Design review of a minibinder against a chagasin domain protein

The starting design was a 74-residue, three-helix minibinder that sat against loops and neighbouring strands of its target, the proteinase inhibitor I42 chagasin domain-containing protein from Methanocella arvoryzae. Nothing was tested at the bench, so all structures and effects on binding are computed predictions.

Target sequence: MYSNNNQNYNVKFMTTIAGLGSNGQVLEIHLRERLEIRLPESRISGYMWKYHEPGCPRLQLEDSDYREKGEARFTGLGERWWRFNAIATGECRLVFSLIRPWSAPSQEYFIVVRVS

Starting binder: SAEVARFVDIFPVNDEDLAGYKRRIPQLKRDLREARADGSADAREEAAELAELIPAMENFYRGLEAVFEERRRQ

In silico complex, binder last:
């Protein structure tokens, strides 16, 4: 019997998660794996992250969305995520800027990604 | 509040940001009035969103002012 369905039902592409504390770090992932960047964002305050395209040609942005966290009653602080697929080997970086509607970007976040 | 103080520790907030909120809140209130006057389906949805957002942003702004006032005394 060749089927490993019970042994493989949890097998999927690895997803590496990076948050605000990973700023400036080097992350190593393999071809076809996923990287998900999760950054704090508040729609109430207007403090929102902008992903800089075309970014890293070795990664393809698959999806992005915002997730509200219910515990932040006064700030509305939640989380924006971006999910990338590693489509080519090599090294490059992803860059994000924290923006507000009335001012220039106040902060940057970047990750150096090595795909092997 | 402590939640707003933690927000300020995560994100840099300065006097220009405070002035930004002073300008932004009246803009949103005008937008709400215009959306209510329009009455289209899209405008009604925008009005509902603004009606929730505006008091939340006002509360957040008061929290920011309090944090800045306290830090000036330090």
């Amino acid at each position: 019997m060749y089927s490993n369905n019970n042994q493989n039902y949890n097998v999927k592409f690895m997803t590496t998660i990076a948050g605000l504390g990973s700023n400036g770090q080097v992350l190593e992932i393999h071809l076809r794996e996923r990287l998900e960047i999760r950054l704090p964002e508040s729609r109430i305050s207007g403090y929102m992250w902008k992903y800089h395209e075309p970014g890293c040609p070795r990664l393809q942005l698959e999806d992005s969305d915002y997730r509200e966290k219910g515990e932040a009653r006064f700030t509305g602080l939640g989380e924006r995520w971006w999910r990338f697929n590693a489509i080519a080997t090599g090294e490059c970086r992803l860059v994000f800027s924290l923006i507000r509607p009335w001012s220039a970007p106040s902060q940057e976040y970047f990750i150096v990604v090595r795909v092997s | 509040s402590a939640e707003v103080a933690r927000f300020v520790d995560i994100f840099p907030v300065n006097d220009e940001d405070l002035a930004g909120y002073k300008r932004r809140i009246p803009q949103l209130k005008r937008d709400l009035r215009e959306a209510r006057a329009d009455g289209s389906a899209d405008a009604r949805e925008e009005a509902a969103e603004l009606a929730e957002l505006i008091p939340a942003m006002e509360n957040f702004y008061r929290g920011l002012e309090a944090v800045f006032e306290e830090r000036r005394r330090q």

On binder helix 1, E3 hydrogen-bonded to the target backbone from R73 to T75, while F7 and F11 lay around target Y47. On helix 2, D17 formed a salt bridge with target R100, and Y21 met target S45 and W102. Helix 3 set L53 and A56 against target I44, and F60 against target S45 and T75.

For the variant with F to L at position 7, predicted affinity declined. Binder F7 had rested on target S45, Y47 and T75, and with leucine the binder could not be placed reliably. Leucine is also hydrophobic, so the ring's size and flatness probably mattered.

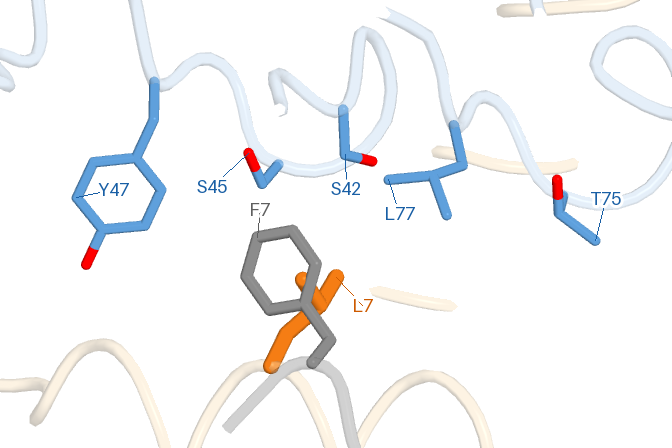
F to L at binder position 7, with the old side chain gray, the new one orange, and target S42, S45, Y47, T75 and L77 blue. Each close-up shows one of several predicted models, with close polar atoms joined by dashes; the text follows the consensus of the predictions, so the two can differ.

Adding A to G at position 43, N to R at 59 and V to F at 67 was predicted to tighten binding. None of these helix 3 positions had made a lasting target contact. Afterwards binder R59 grazed target F74, and binder V4 settled against it. These small changes did not clearly explain the gain, but all three replacements entered the running best.

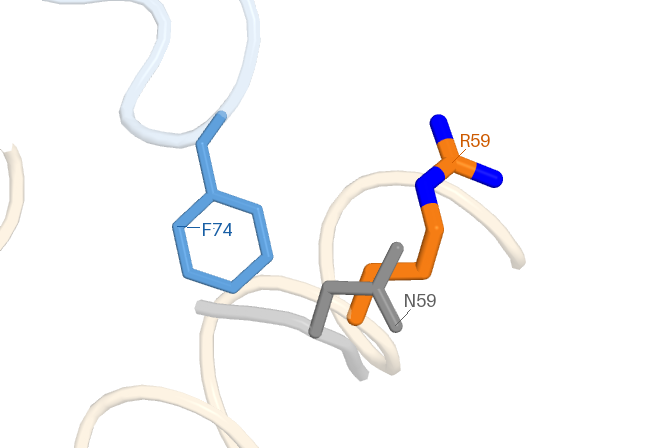
N to R at binder position 59, beside target F74.

The variant with F to D at position 11, P to I at 12 and A to G at 56 was a large predicted regression from the running best. No dependable pose emerged. Binder F11 had lain among target P40, Y47, L77 and L98, the backbone of binder P12 had bonded to target Y47, and binder A56 had touched target I44. A charge in that hydrophobic patch was plausibly costly, though it was not tested alone.

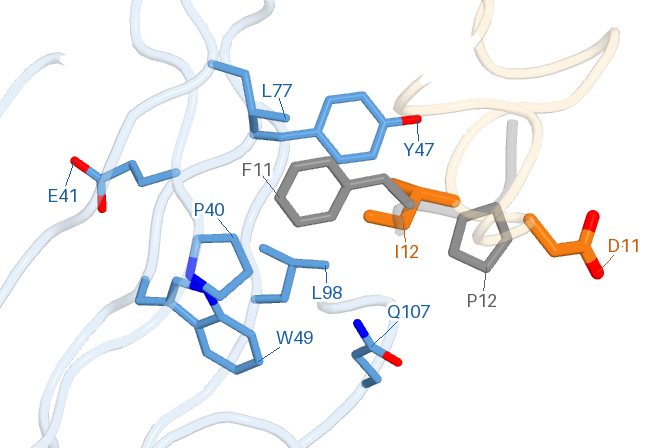
F to D at position 11 and P to I at 12, laid onto the earlier pose near target P40, Y47, L77 and L98.

With I to F at position 10, Y to R at 21 and R to Q at 24, computed affinity fell sharply. The old residues had contacted target P40, S45 and W102, and P101, respectively. The new complex was too uncertain to show which change mattered.

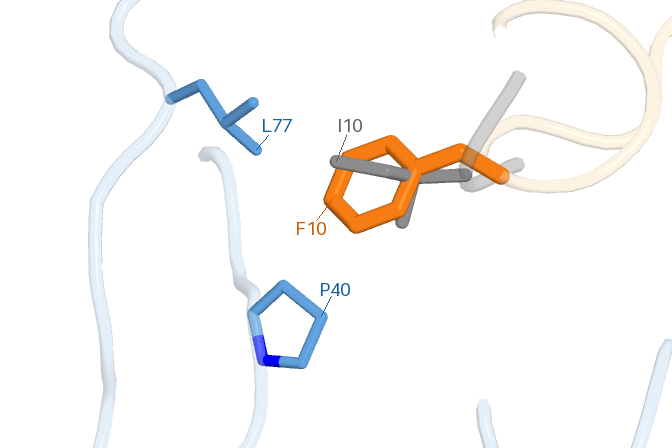
I to F at position 10, laid onto the earlier pose near target P40 and L77.

Introducing P to N at position 12, D to N at 17 and R to K at 59 was expected to weaken binding. The binder adopted another pose, in which none of the new residues held a contact. Binder D17 had hydrogen-bonded to target Y47 and W102 and paired with target R100, a salt bridge that neutral asparagine cannot form.

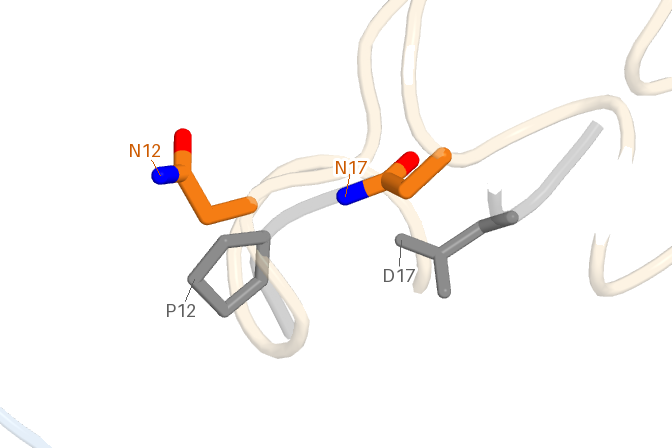
D to N at position 17 and P to N at 12, with the old binder laid onto the new pose.

Combining E to A at position 3, F to S at 7 and E to D at 16 put predicted binding far below the running best. The binder found no reliable placement. Alanine could not reproduce the side-chain hydrogen bonds from binder E3 to the target loop, and serine lacked the ring of F7. Binder E16 had only brushed target W102.

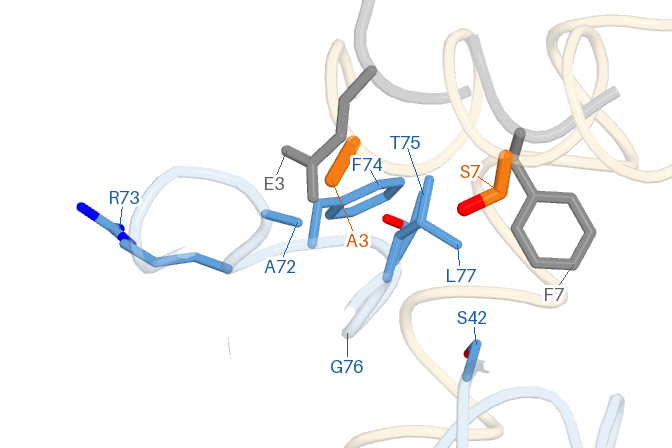
E to A at position 3 and F to S at 7, laid onto the earlier pose near target S42 and A72 through L77.

For the variant with R to Y at position 24, predicted affinity improved greatly. The helix 2 arginine had leaned on target P101, whereas tyrosine covered both P101 and W102. Aromatic rings fit well against proline and tryptophan, which likely explained the gain. Y24 joined the running best.

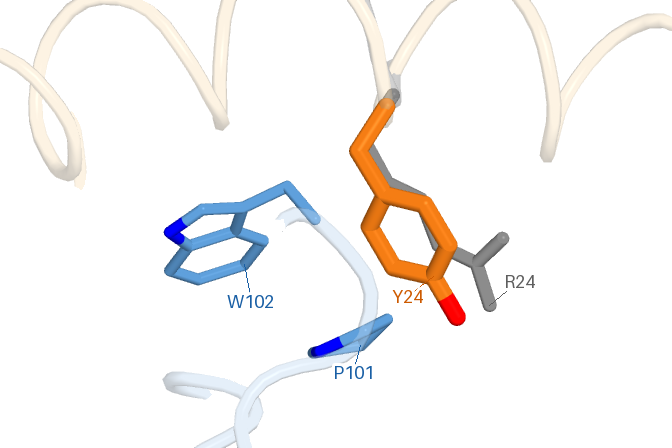
R to Y at position 24, beside target P101 and W102.

Adding F to S at position 7, E to Y at 16 and D to W at 17 was predicted to make binding much weaker. No pose could be trusted. The replacements removed the binder's F7 ring, the E16 carboxylate that now bonded to target S103, and the D17 charge facing target R100. The new aromatic residues evidently did not compensate.

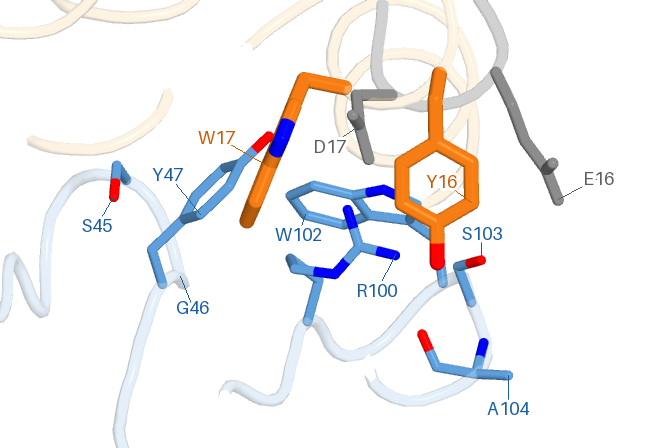
D to W at position 17 and E to Y at 16, laid onto the earlier pose near target Y47, R100, W102 and S103.

The combination of F to L at position 7, F to I at 11 and D to A at 17 was a steep computed step down from the running best. Its pose was unresolved. All three original residues had contacted target Y47, and smaller aliphatic side chains apparently could not stand in for two rings and a carboxylate.

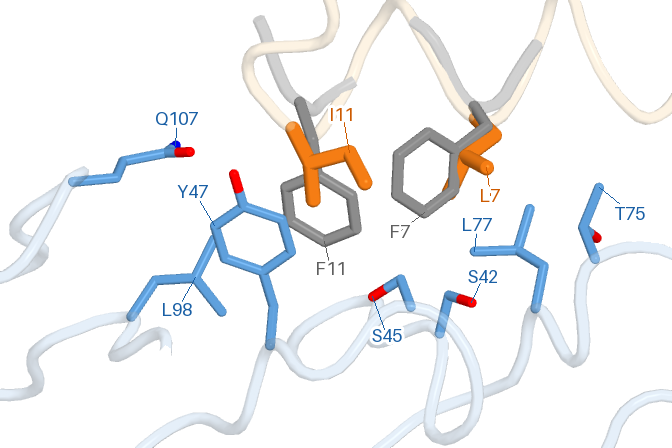
F to I at position 11 and F to L at 7, near target Y47, T75, L77 and L98.

With R to W at position 6, F to H at 11 and D to K at 17, modelled affinity dropped heavily. In a shifted pose, binder W6 spread over target P40, E41, S42 and L77, while binder H11 kept only target Y47 and L98. Binder K17 lost the pairing with target R100. New salt bridges from binder E49 and E52 to target R43 and R73 did not rescue the variant.

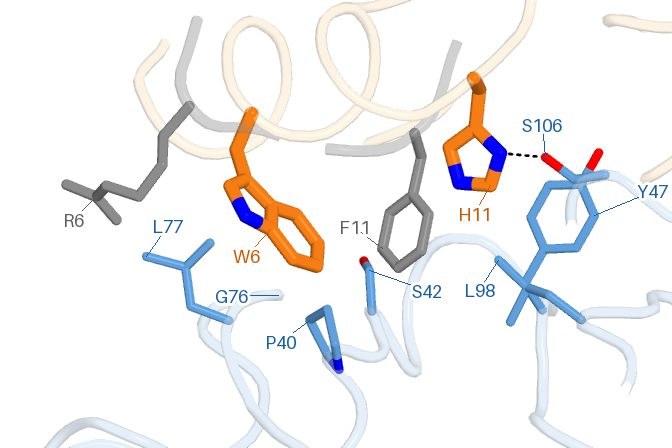
F to H at position 11 and R to W at 6, near target P40, S42, Y47, L77 and L98.

Changing P to R at position 12 was expected to loosen binding. This binder loop proline had lightly touched target Y47 and Q107, and arginine reached only Q107. Binder D17 stopped packing against target W102, but binder E3 and I10 gained hydrogen bonds, so the contacts gave no clear explanation.

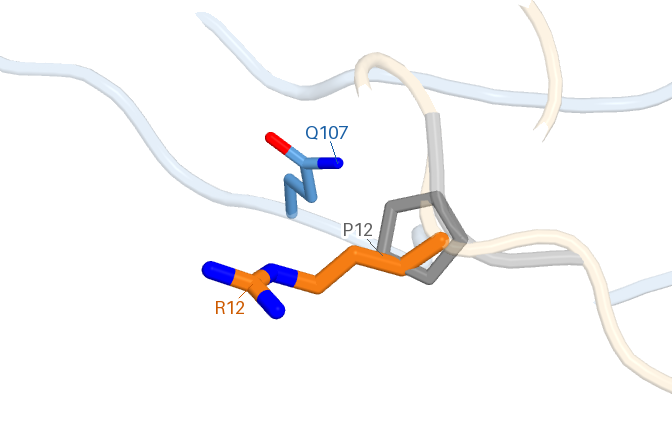
P to R at position 12, beside target Q107.

The variant with F to L at position 60 was predicted to be about level with the running best. Leucine retained the contacts with target S45 and T75, suggesting that this helix 3 site did not need a ring. The running best kept F60.

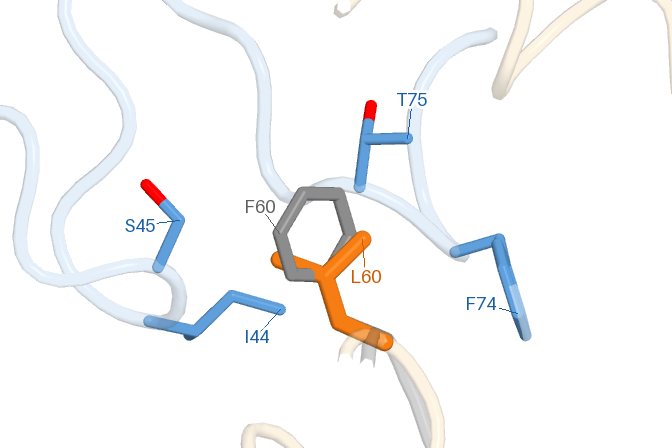
F to L at position 60, near target I44, S45, F74 and T75.

For F to L at position 11, D to W at 17 and G to M at 20, computed affinity declined steeply. The binder sat differently, with its W17 on target P101 and its M20 on target M48. Binder L11 held none of the phenylalanine's contacts, and the salt bridge from position 17 was gone.

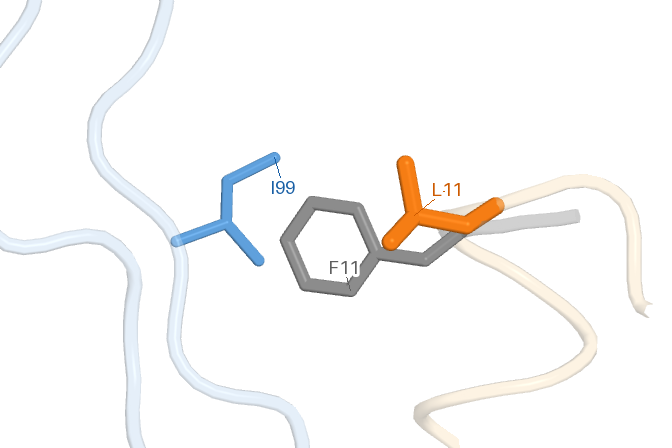
F to L at position 11, near target I99, with the old binder laid onto the new pose.

Adding V to I at position 4 was expected to make little difference to binding. Valine had skimmed target T75, and the larger isoleucine rested on target F74. That packing brought no evident benefit, and the replacement was not kept.

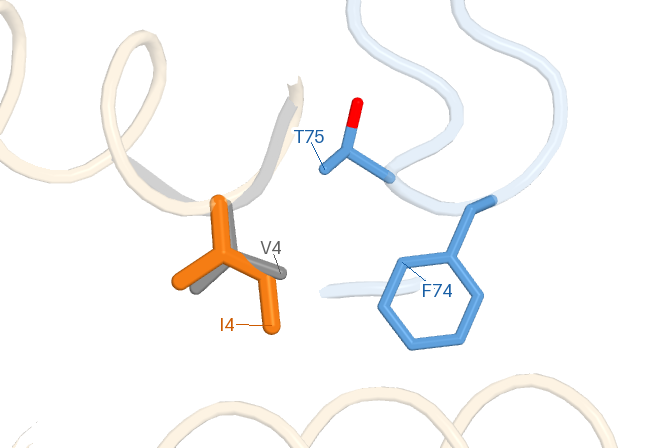
V to I at position 4, beside target F74 and T75.

Together, P to R at position 12, P to K at 55 and F to L at 60 gave essentially no predicted change from the running best. Binder R12 lay against target Q107, binder L60 preserved the contacts with target S45 and T75, and position 55 stayed out of the interface. The variant was set aside.

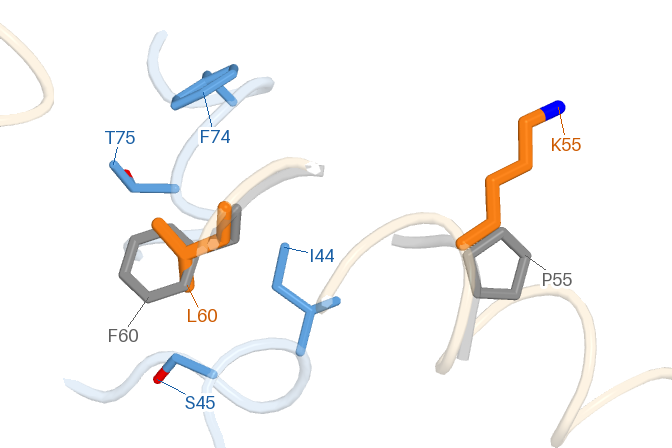
F to L at position 60 and P to K at 55, with target I44, S45, F74 and T75.

For P to R at position 12, V to F at 13 and F to L at 60, predicted affinity improved. Binder V13 had hardly reached target Y47, whereas F13 packed against both Y47 and W102. Binder R12 met target Q107, and binder L60 met target I44, F74 and T75. Hydrogen bonds from binder D17 to target Y47 and binder Y21 to target S45 were lost. Comparison with the preceding variant hinted that the new ring helped, but position 55 also differed, so its effect was not isolated. All three replacements were carried forward.

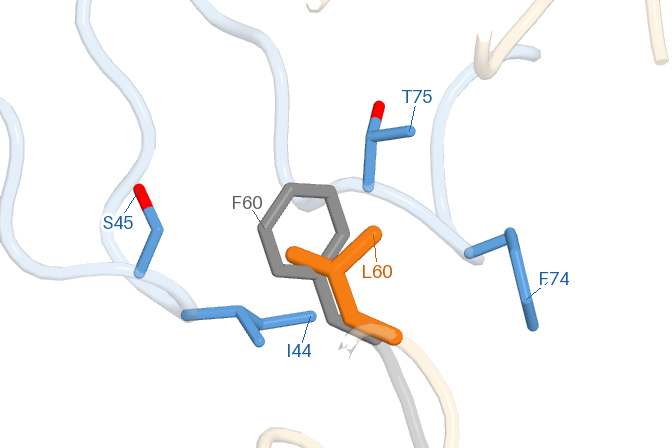
F to L at position 60, shown with target I44, S45, F74 and T75.

Introducing E to K at position 3, F to W at 11 and F to D at 13 was predicted to weaken binding greatly. No credible pose remained. The replacements reversed the charge facing the target backbone at F74 and T75, enlarged the ring beside target P40 and L98, and put an acid where a ring had met target Y47 and W102. Any of these could have contributed.

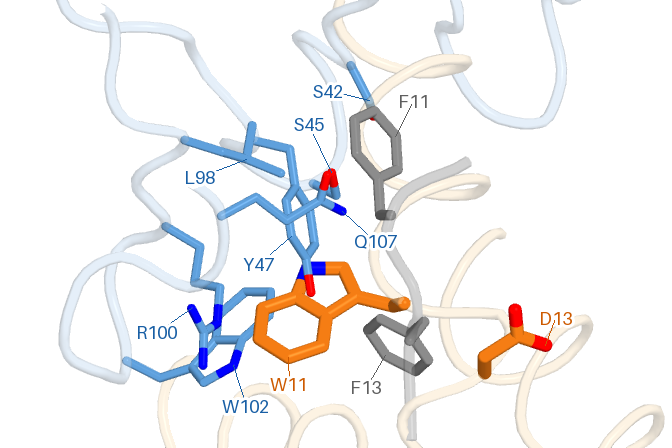
F to W at position 11 and F to D at 13, laid onto the earlier pose near target Y47, L98, W102 and Q107.

The variant with D to R at position 17 was a major predicted regression from the running best. Aspartate had engaged target R100 and W102, while arginine bonded to the backbone of target S106 instead. Binder F7 and F13 also lost some packing. Replacing a short acid with a long, positive side chain beside target R100 probably unsettled the site.

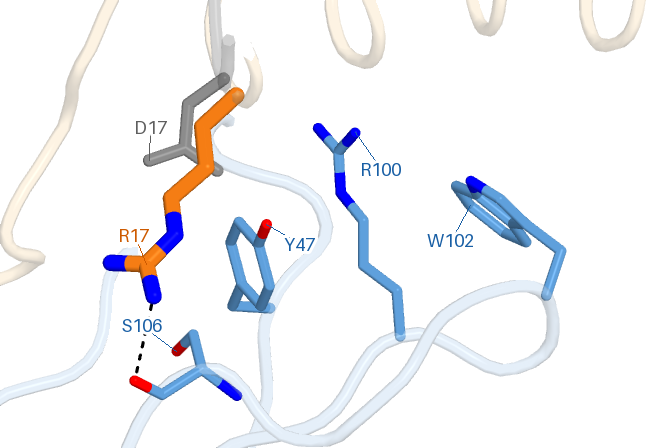
D to R at position 17, near target Y47, R100, W102 and S106.

The best design overall carried P to R at position 12, V to F at 13, R to Y at 24, A to G at 43, N to R at 59, F to L at 60 and V to F at 67. It was predicted to bind far better than the start, with a confidently modelled interface.

Final binder: SAEVARFVDIFRFNDEDLAGYKRYIPQLKRDLREARADGSADGREEAAELAELIPAMERLYRGLEAFFEERRRQ

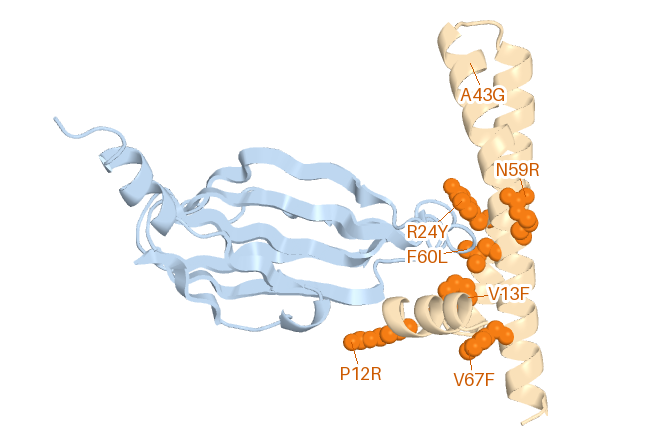
The final complex, with the target pale blue, the binder pale orange, and side chains that differ from the start as orange spheres.

Against this target, the predictions favored aromatic packing supported by well-placed acids. Binder F7 and F11 covered the patch around target Y47 and L77, binder Y21 and F13 met target W102, and binder Y24, the only replacement to help on its own, lay against target P101 and W102. Binder D17 supplied the negative charge for target R100, and every variant that replaced it fared worse. Binder E3 held the target backbone at F74 and T75, although E3, F11, F13 and Y21 were tested only in combinations.

The predictions tolerated either phenylalanine or leucine at binder position 60, and valine or isoleucine at 4. They argued against smaller side chains at 7, neutral or positive ones at 17, and combinations that disturbed F11, even with another aromatic residue.